Student: The target is a helix-turn-helix type 11 domain-containing protein: MNIVDYIPVGYQNAVTRKQLCILTGLSDRKVRDLIADARRETPIINQQDSKGYYIPDTGSIIDMCALRRYVKQEEHRLKSIGWSLKAARRAAGDE

The starting binder is a nanobody: QVQLQESGGGLVQPGGSLRLSCAASGTIENIKLAGWYRQAPGKERELVASIAKNGNSVYAESVEGRFTISRDNVKNTLYLQMNSLKPEDTAMYYCRDSFSSSWGQGTQVTVSS

Here is the predicted structure of the unmutated complex.
Amino acid sequence: MNIVDYIPVGYQNAVTRKQLCILTGLSDRKVRDLIADARRETPIINQQDSKGYYIPDTGSIIDMCALRRYVKQEEHRLKSIGWSLKAARRAAGDE
Amino acid sequence: QVQLQESGGGLVQPGGSLRLSCAASGTIENIKLAGWYRQAPGKERELVASIAKNGNSVYAESVEGRFTISRDNVKNTLYLQMNSLKPEDTAMYYCRDSFSSSWGQGTQVTVSS
Repeated sequence: MNIVDYIPVGYQNAVTRKQLCILTGLSDRKVRDLIADARRETPIINQQDSKGYYIPDTGSIIDMCALRRYVKQEEHRLKSIGWSLKAARRAAGDE
Repeated sequence: QVQLQESGGGLVQPGGSLRLSCAASGTIENIKLAGWYRQAPGKERELVASIAKNGNSVYAESVEGRFTISRDNVKNTLYLQMNSLKPEDTAMYYCRDSFSSSWGQGTQVTVSS
């Protein structure tokens, strides 16, 4: 099962996680796990506006702006994890 | 890439029925996900129904129970059966392969008394 076969291209075509469960026949837990795994290879955006998941259309300015925003959000989260990890490593005696 | 062409729109009274067709230039057996969308004047395009290769389908809440999406691999055609039509179903209807970046010209459905 490749979950990206059920995730459309373009924000205007987004599908919800509930719809993905119906389309795939899989549980909510399995769909979430497959999306997380697929994000290693393919950008999958959810704008948190009840429209759901889509793969950004590289020919769409709106989609590419959403992709750039997603990248910035993930970079910020990665920096935050790095600060927490630095403190934990210091306490453990690693650095 | 398979080209899809919409047809079957028209003028119909409230409570009436229409069946829209989406004819393919090649086989549809390899289309993994396809859908029908609609756009009313001054509104954003919205999903009406999608159907996966395995036959599973989903619908917008506004049409569930009234519309049925189907695919016929022998005729290379996707269908949207629209029953119990309402004035708010008036729109330009589009079909597409969900991985395509392009849209066809659509087929107009007008529901008025």

Where do they meet?

Tutor: With residues numbered sequentially along each chain, the site centres on the target's nonpolar Tyr6, Pro8, Ile22 and Leu23, alongside polar Asp5 and Asn13. The binder's CDR1 loop meets Asp5, Tyr6 and Leu23, CDR2 covers the helix end at Ile22 and Leu23, and CDR3 follows the stretch from Val4 to Asn13. All the structures and binding changes here are predictions, not measurements.

Student: Taking that binder as the parent sequence, what does Leu33Ile + Ser101Arg do?

Tutor: The candidate ranks worse. In CDR1, Ile33 keeps leucine's contacts with target Tyr6 and Leu23. In CDR3, Arg101 loses serine's faint touch on target Asp57, and Phe99 comes away from target Asp5. Neither mutation can be blamed alone.

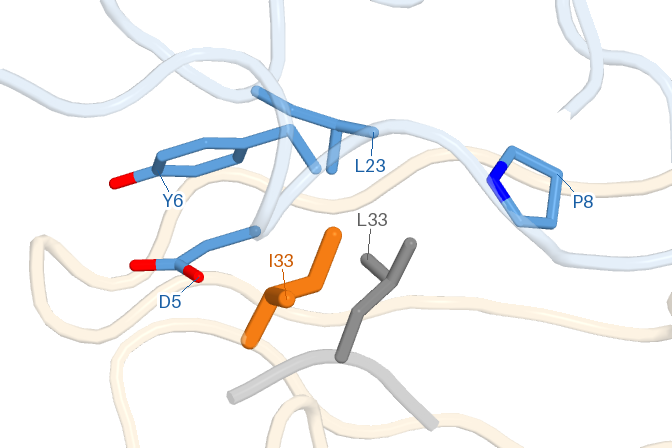
Leu33Ile, with the old side chain gray, the new one orange, and target Asp5, Tyr6, Pro8 and Leu23 blue. In every panel, a dashed line is a polar contact in that particular model; the text follows the consensus of the predictions, so the two can differ.

Student: What about Ser57Asp in CDR2?

Tutor: It is predicted to be harmless, but brings no gain. Serine and aspartate both just graze target Ile22 and Leu23, so the added charge probably has little to interact with.

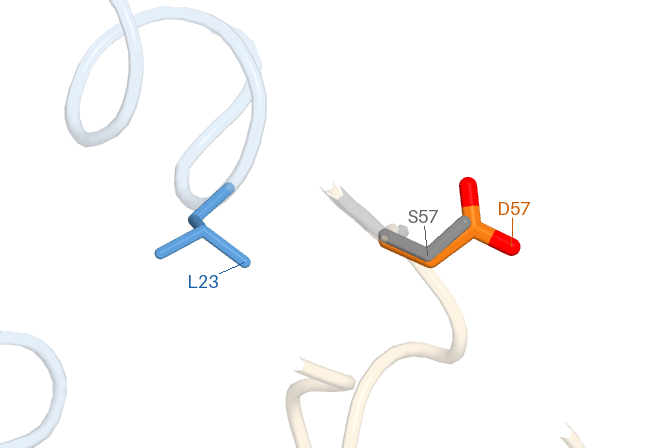
Ser57Asp beside target Leu23.

Student: And Ser57Arg + Tyr59His, in the same loop?

Tutor: That ranks about level with the parent sequence, which stays. Arg57 remains at the fringe of target Ile22 and Leu23, and His59 loses tyrosine's marginal contact with target Gln19. Binder Phe99 picks up target Val9, without evident benefit.

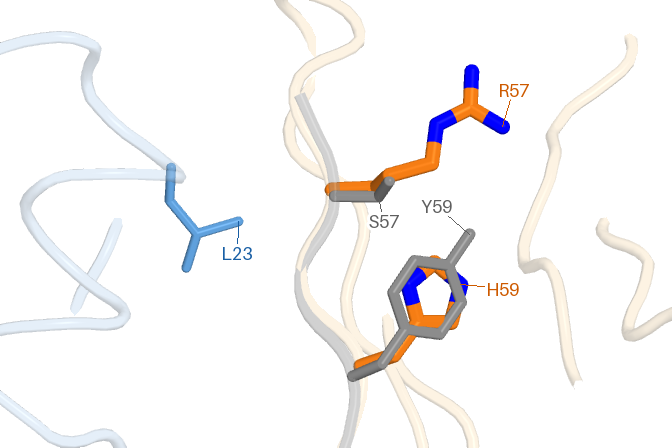
Ser57Arg + Tyr59His with target Leu23.

Student: How does Leu33Phe + Ser50Glu fare?

Tutor: It scores below the parent sequence. Leu33 rests against target Tyr6 and Leu23, and Ser50 in CDR2 skims Leu23, but the candidate cannot be placed reliably, so its contacts are unknown. A bulky ring or a charge beside this nonpolar patch could be responsible.

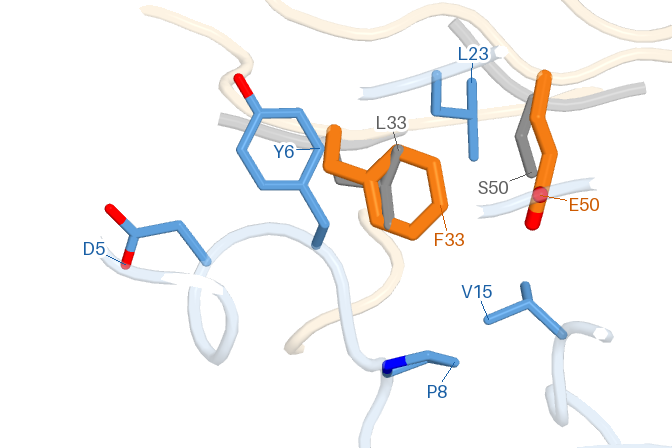
Leu33Phe + Ser50Glu with target Tyr6, Pro8, Val15 and Leu23.

Student: What happens with Ser57Asn + Ser98Ala?

Tutor: Predicted binding is essentially unchanged, and neither is kept. Asn57 stays peripheral. In CDR3, Ala98 lies against target Pro8 and hydrogen-bonds to target Val9 just as serine does. That bond joins the two backbones, so it needs no side-chain hydroxyl.

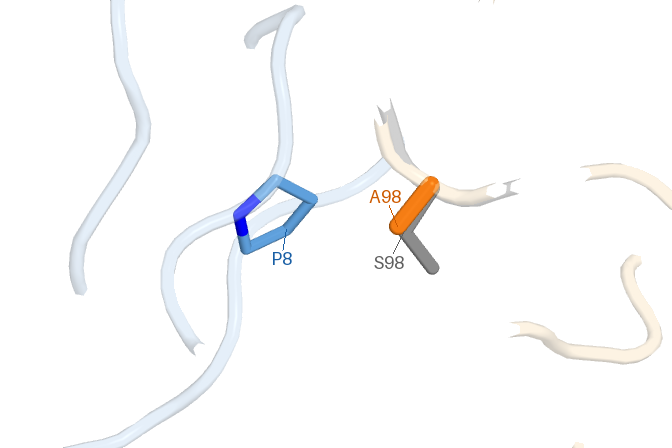
Ser98Ala beside target Pro8.

Student: And Ala52Thr + Arg96Ile?

Tutor: Predicted binding is weaker, and the binder sits differently. In CDR2, Thr52 reaches target Asp5 as well as alanine's partner, Tyr6. In CDR3, Ile96 cannot make arginine's hydrogen bond to target Asn13 and meets Ile22 instead. Losing that polar anchor may allow the shift, though the larger residue at 52 could also contribute.

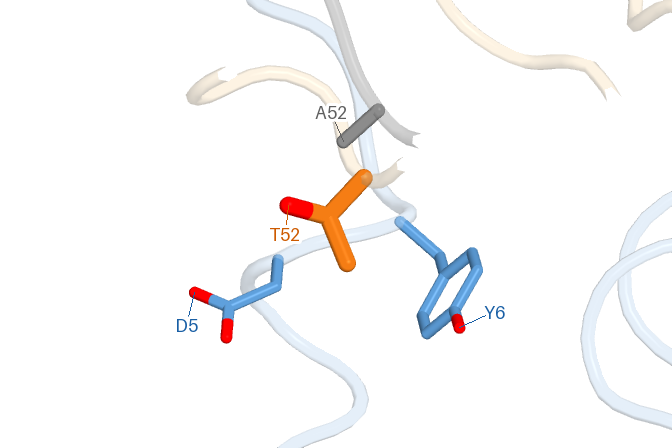
Ala52Thr near target Asp5 and Tyr6, with the old binder laid onto the new pose.

Student: What does Phe99Lys do in CDR3?

Tutor: It is expected to enhance affinity, and the candidate becomes the parent sequence. Phenylalanine leans on target Val4 and Asp5. Lysine keeps the Asp5 contact and hydrogen-bonds to the backbone of target Val4 and Ile7. Its amino group can donate to carbonyl oxygens, which probably suits this spot better than a nonpolar ring.

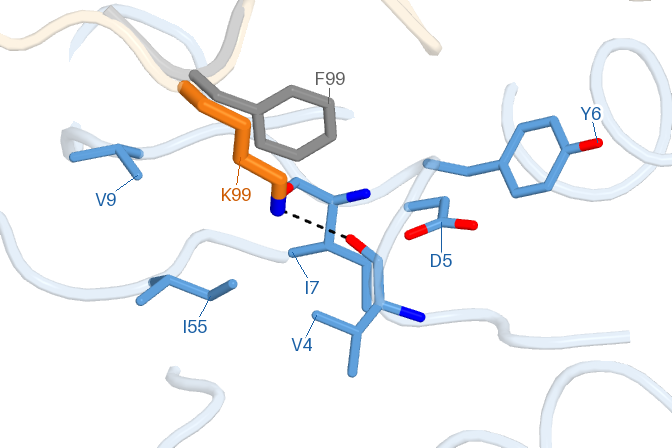
Phe99Lys among target Val4, Asp5, Tyr6 and Ile7.

Student: With Lys99 in place, how about Leu33Thr + Arg96Leu?

Tutor: That ranks far worse. Thr33 only brushes target Asp5, Tyr6 and Leu23, where leucine sits firmly against the latter two. Leu96 loses arginine's hydrogen bond and most of its contact with target Asn13. Both parts of the interface loosen, and their shares of the loss cannot be separated.

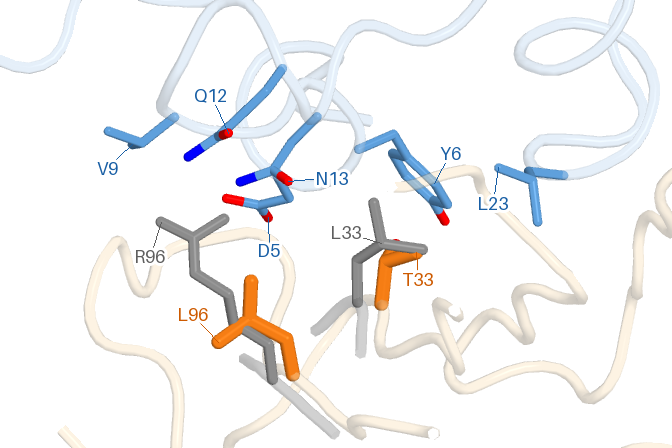
Leu33Thr + Arg96Leu with target Tyr6, Val9, Asn13 and Leu23.

Student: And Leu33Arg alone?

Tutor: It is expected to reduce affinity sharply. No dependable arrangement of the complex emerges, so the reason is an inference: a long, charged side chain is probably a poor substitute for leucine against target Tyr6 and Leu23.

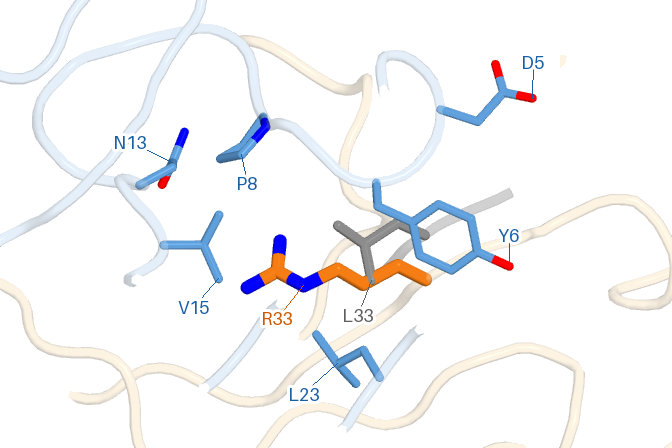
Leu33Arg with target Asp5, Tyr6, Pro8 and Leu23.

Student: What about Ser98Tyr?

Tutor: This candidate scores far below the parent sequence, so Ser98 stays. Tyrosine retains the contact with target Pro8 and the backbone bond to Val9, and also reaches Val15. Those contacts do not explain the drop.

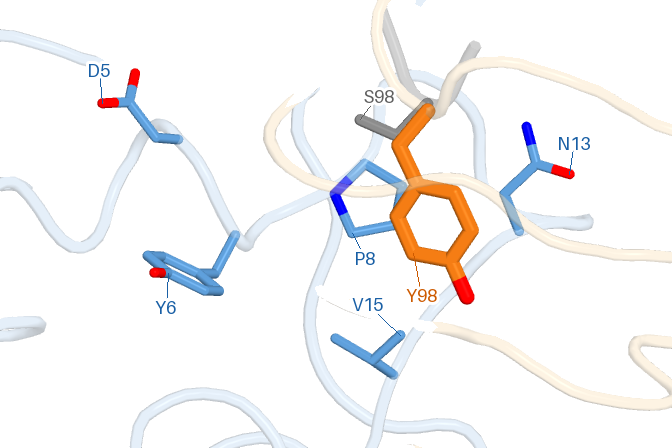
Ser98Tyr with target Tyr6, Pro8, Asn13 and Val15.

Student: How does Leu33Val + Val58Ile do?

Tutor: It ranks better, and both mutations are carried forward. The shorter Val33 keeps target Tyr6 but lets go of Leu23. In CDR2, the longer Ile58 meets target Gln19, Ile22 and Leu23, as valine does. Both positions stay nonpolar, so the gain may come from a better fit of shapes, but this pair does not show which mutation supplies it.

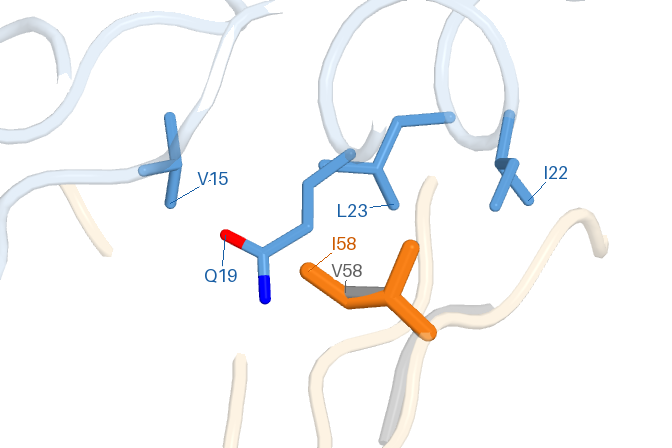
Val58Ile with target Val15, Gln19, Ile22 and Leu23.

Student: And Lys32Val in CDR1?

Tutor: It is predicted to be helpful and joins the parent sequence. Lysine's salt bridge to target Asp5 goes, while valine lies against both Asp5 and Tyr6. Binder Ala52 also gains target Leu23, and binder Lys99 loses its Asp5 contact. An exposed salt bridge is often worth little in water, so contact with the aromatic ring may more than repay it here.

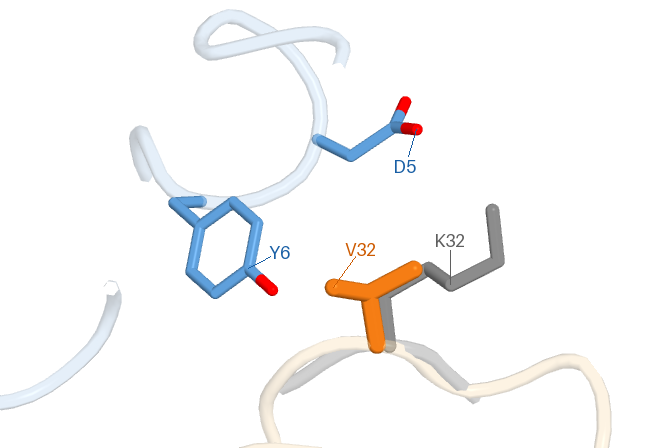
Lys32Val beside target Asp5 and Tyr6.

Student: What does Ser98Tyr + Ser101Thr do?

Tutor: Predicted binding is stronger, making this the new parent sequence. Tyr98 keeps serine's hold on target Pro8 and Val9 and extends across Tyr6, Val15 and Leu23. Thr101 settles against target Asp57, which serine hardly reaches. Binder Val33 gains contact with target Leu23 as binder Ala52 loses it.

Tyrosine thus fares very differently from before. Shortening binder residue 33 may leave room for its ring on the nonpolar patch, but positions 32, 58 and 101 also differ, so the cause is not isolated.

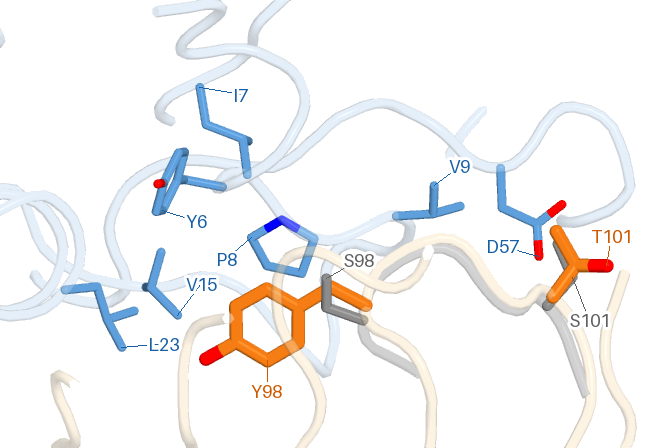
Ser98Tyr + Ser101Thr with target Tyr6, Pro8, Val9, Val15, Leu23 and Asp57.

Student: What about Ala52Tyr?

Tutor: It is predicted to be very harmful. Alanine sits just within reach of target Tyr6 and Leu23, and with tyrosine the binder's placement becomes uncertain. There may be too little space for a large ring.

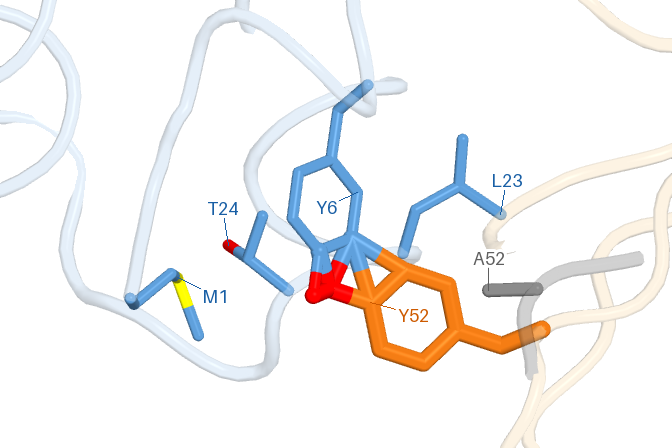
Ala52Tyr with target Met1, Tyr6, Leu23 and Thr24.

Student: And Asn56Tyr + Ser100Thr?

Tutor: The pair scores below the parent sequence. In CDR2, Asn56 hydrogen-bonds to the backbone of target Ile22 and Leu23. Tyr56 trades those bonds for surface contact along Leu23, Thr24 and Gly25. In CDR3, residue 100 only grazes target Val9 either way, while Thr101 gains contact with it. Carbonyls at a helix end need donors, so losing the amide is a plausible cause, though not an isolated one.

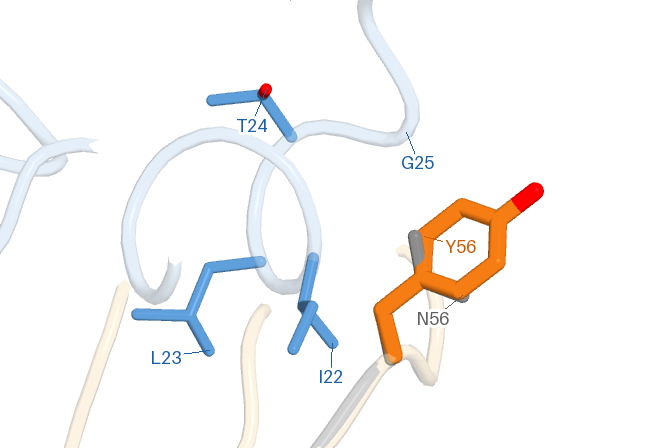
Asn56Tyr with target Ile22, Leu23, Thr24 and Gly25.

Student: How does Ser57Lys compare?

Tutor: It ranks about the same, and serine stays. Lysine retains a faint touch on target Ile22 and loses the one on Leu23. This edge position appears indifferent to either charge.

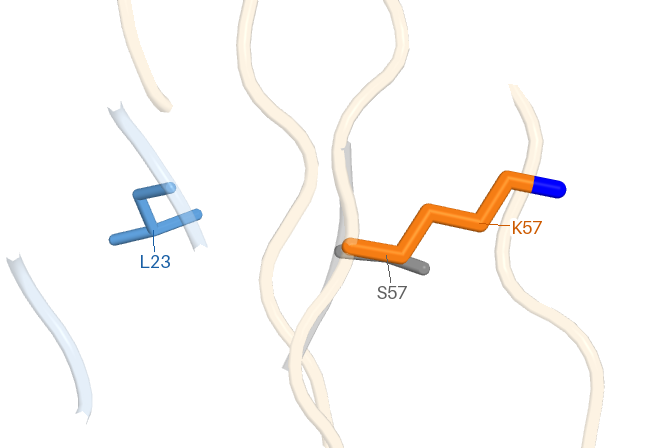
Ser57Lys beside target Leu23.

Student: What about Arg96Leu + Thr101Ser?

Tutor: That is expected to reduce affinity. In this parent sequence, Arg96 hydrogen-bonds to the backbone of target Val9 and lies along Asn13, whereas leucine merely skims Asn13. Ser101 slackens the contact with target Asp57, and binder Tyr98 loses target Leu23. Framework Tyr37 and Trp103 gain target Asn13, and binder Ala52 gains Leu23, apparently without making up the difference. Either mutation could contribute.

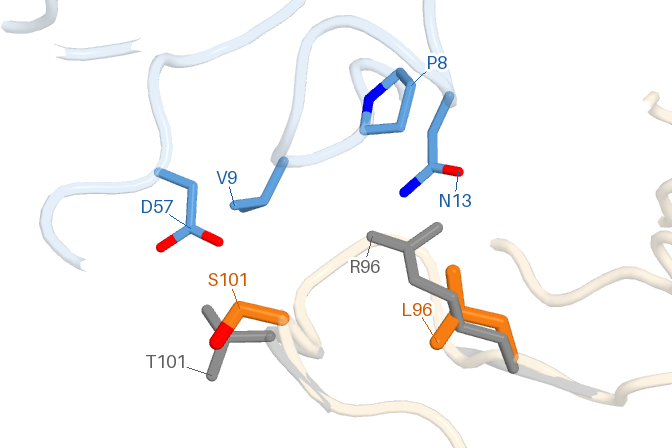
Arg96Leu + Thr101Ser with target Pro8, Val9, Asn13 and Asp57.

Student: And the reversal Val32Lys?

Tutor: It is predicted to be neutral, so Val32 remains. Lysine gives up target Tyr6 and restores the salt bridge to Asp5, which binder Lys99 also touches again. Valine's earlier advantage seems to depend on context, perhaps because Tyr98 now covers target Tyr6 too.

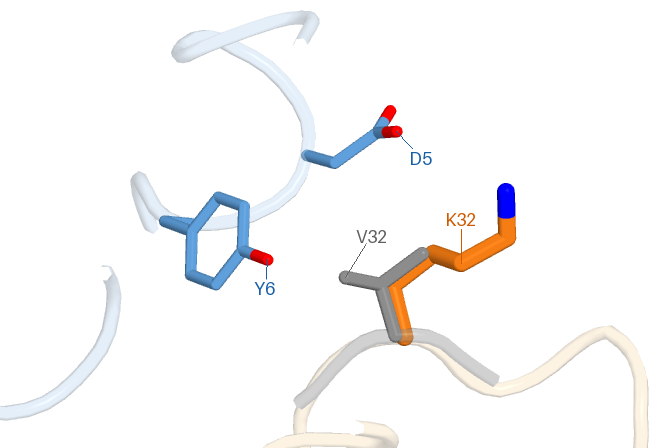
Val32Lys beside target Asp5 and Tyr6.

Student: What does Ser57Ala + Ile58Val do?

Tutor: It scores level with the parent sequence and is not adopted. Ala57 stays marginal, and Val58 meets target Gln19, Ile22 and Leu23 just as isoleucine does. This hints that Leu33Val matters more in the earlier pairing with Val58Ile, although the surrounding sequence has changed.

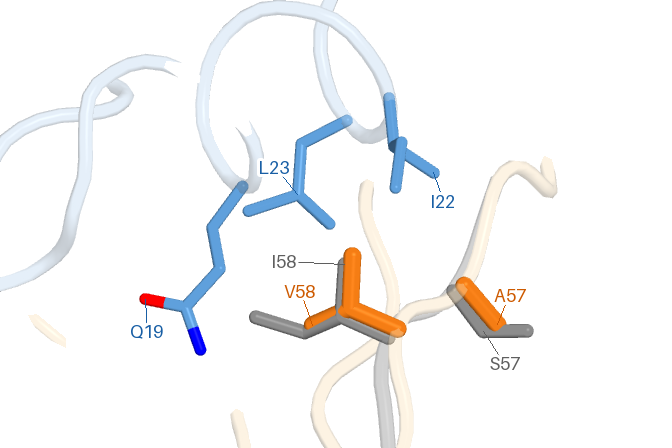
Ser57Ala + Ile58Val with target Gln19, Ile22 and Leu23.

Student: Which candidate is best overall?

Tutor: The one carrying Lys32Val + Leu33Val + Val58Ile + Ser98Tyr + Phe99Lys + Ser101Thr. It ranks far better than the starting binder, and its interface is predicted with confidence. Its sequence is: QVQLQESGGGLVQPGGSLRLSCAASGTIENIVVAGWYRQAPGKERELVASIAKNGNSIYAESVEGRFTISRDNVKNTLYLQMNSLKPEDTAMYYCRDYKSTSWGQGTQVTVSS

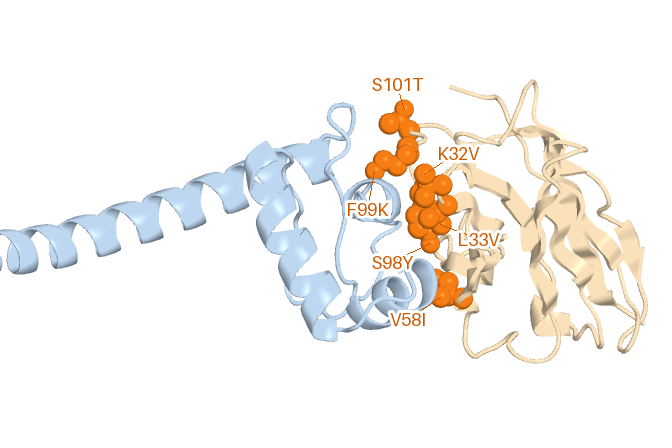
The whole final complex, with the target pale blue, the binder pale orange, and side chains that differ from the start as orange spheres.

Student: So what does this target want from a binder?

Tutor: The predictions favor closely fitted nonpolar cover for the target's Tyr6, Pro8, Val15, Ile22 and Leu23. On the binder, that means a compact valine at 33, valine or isoleucine at 58, and a small residue at 52. Tyrosine at 98 is favored only in context, here alongside Val33 and with Thr101 against target Asp57.

Around that patch, they favor hydrogen bonds to the target's backbone: binder Asn54 and Asn56 at the helix end, Lys99 at Val4 and Ile7, and Arg96 and the main chain of residue 98 at Val9. Binder position 57 tolerates varied side chains, and 32 accepts valine or lysine in the final setting.

They disfavor arginine at 33, a large ring at 52, and Ser98Tyr alone in the Leu33 background. Candidates with an aromatic or polar residue at 33, a nonpolar replacement for Arg96, or tyrosine in place of Asn56 also rank worse, although each of those carries a second mutation that may share the blame.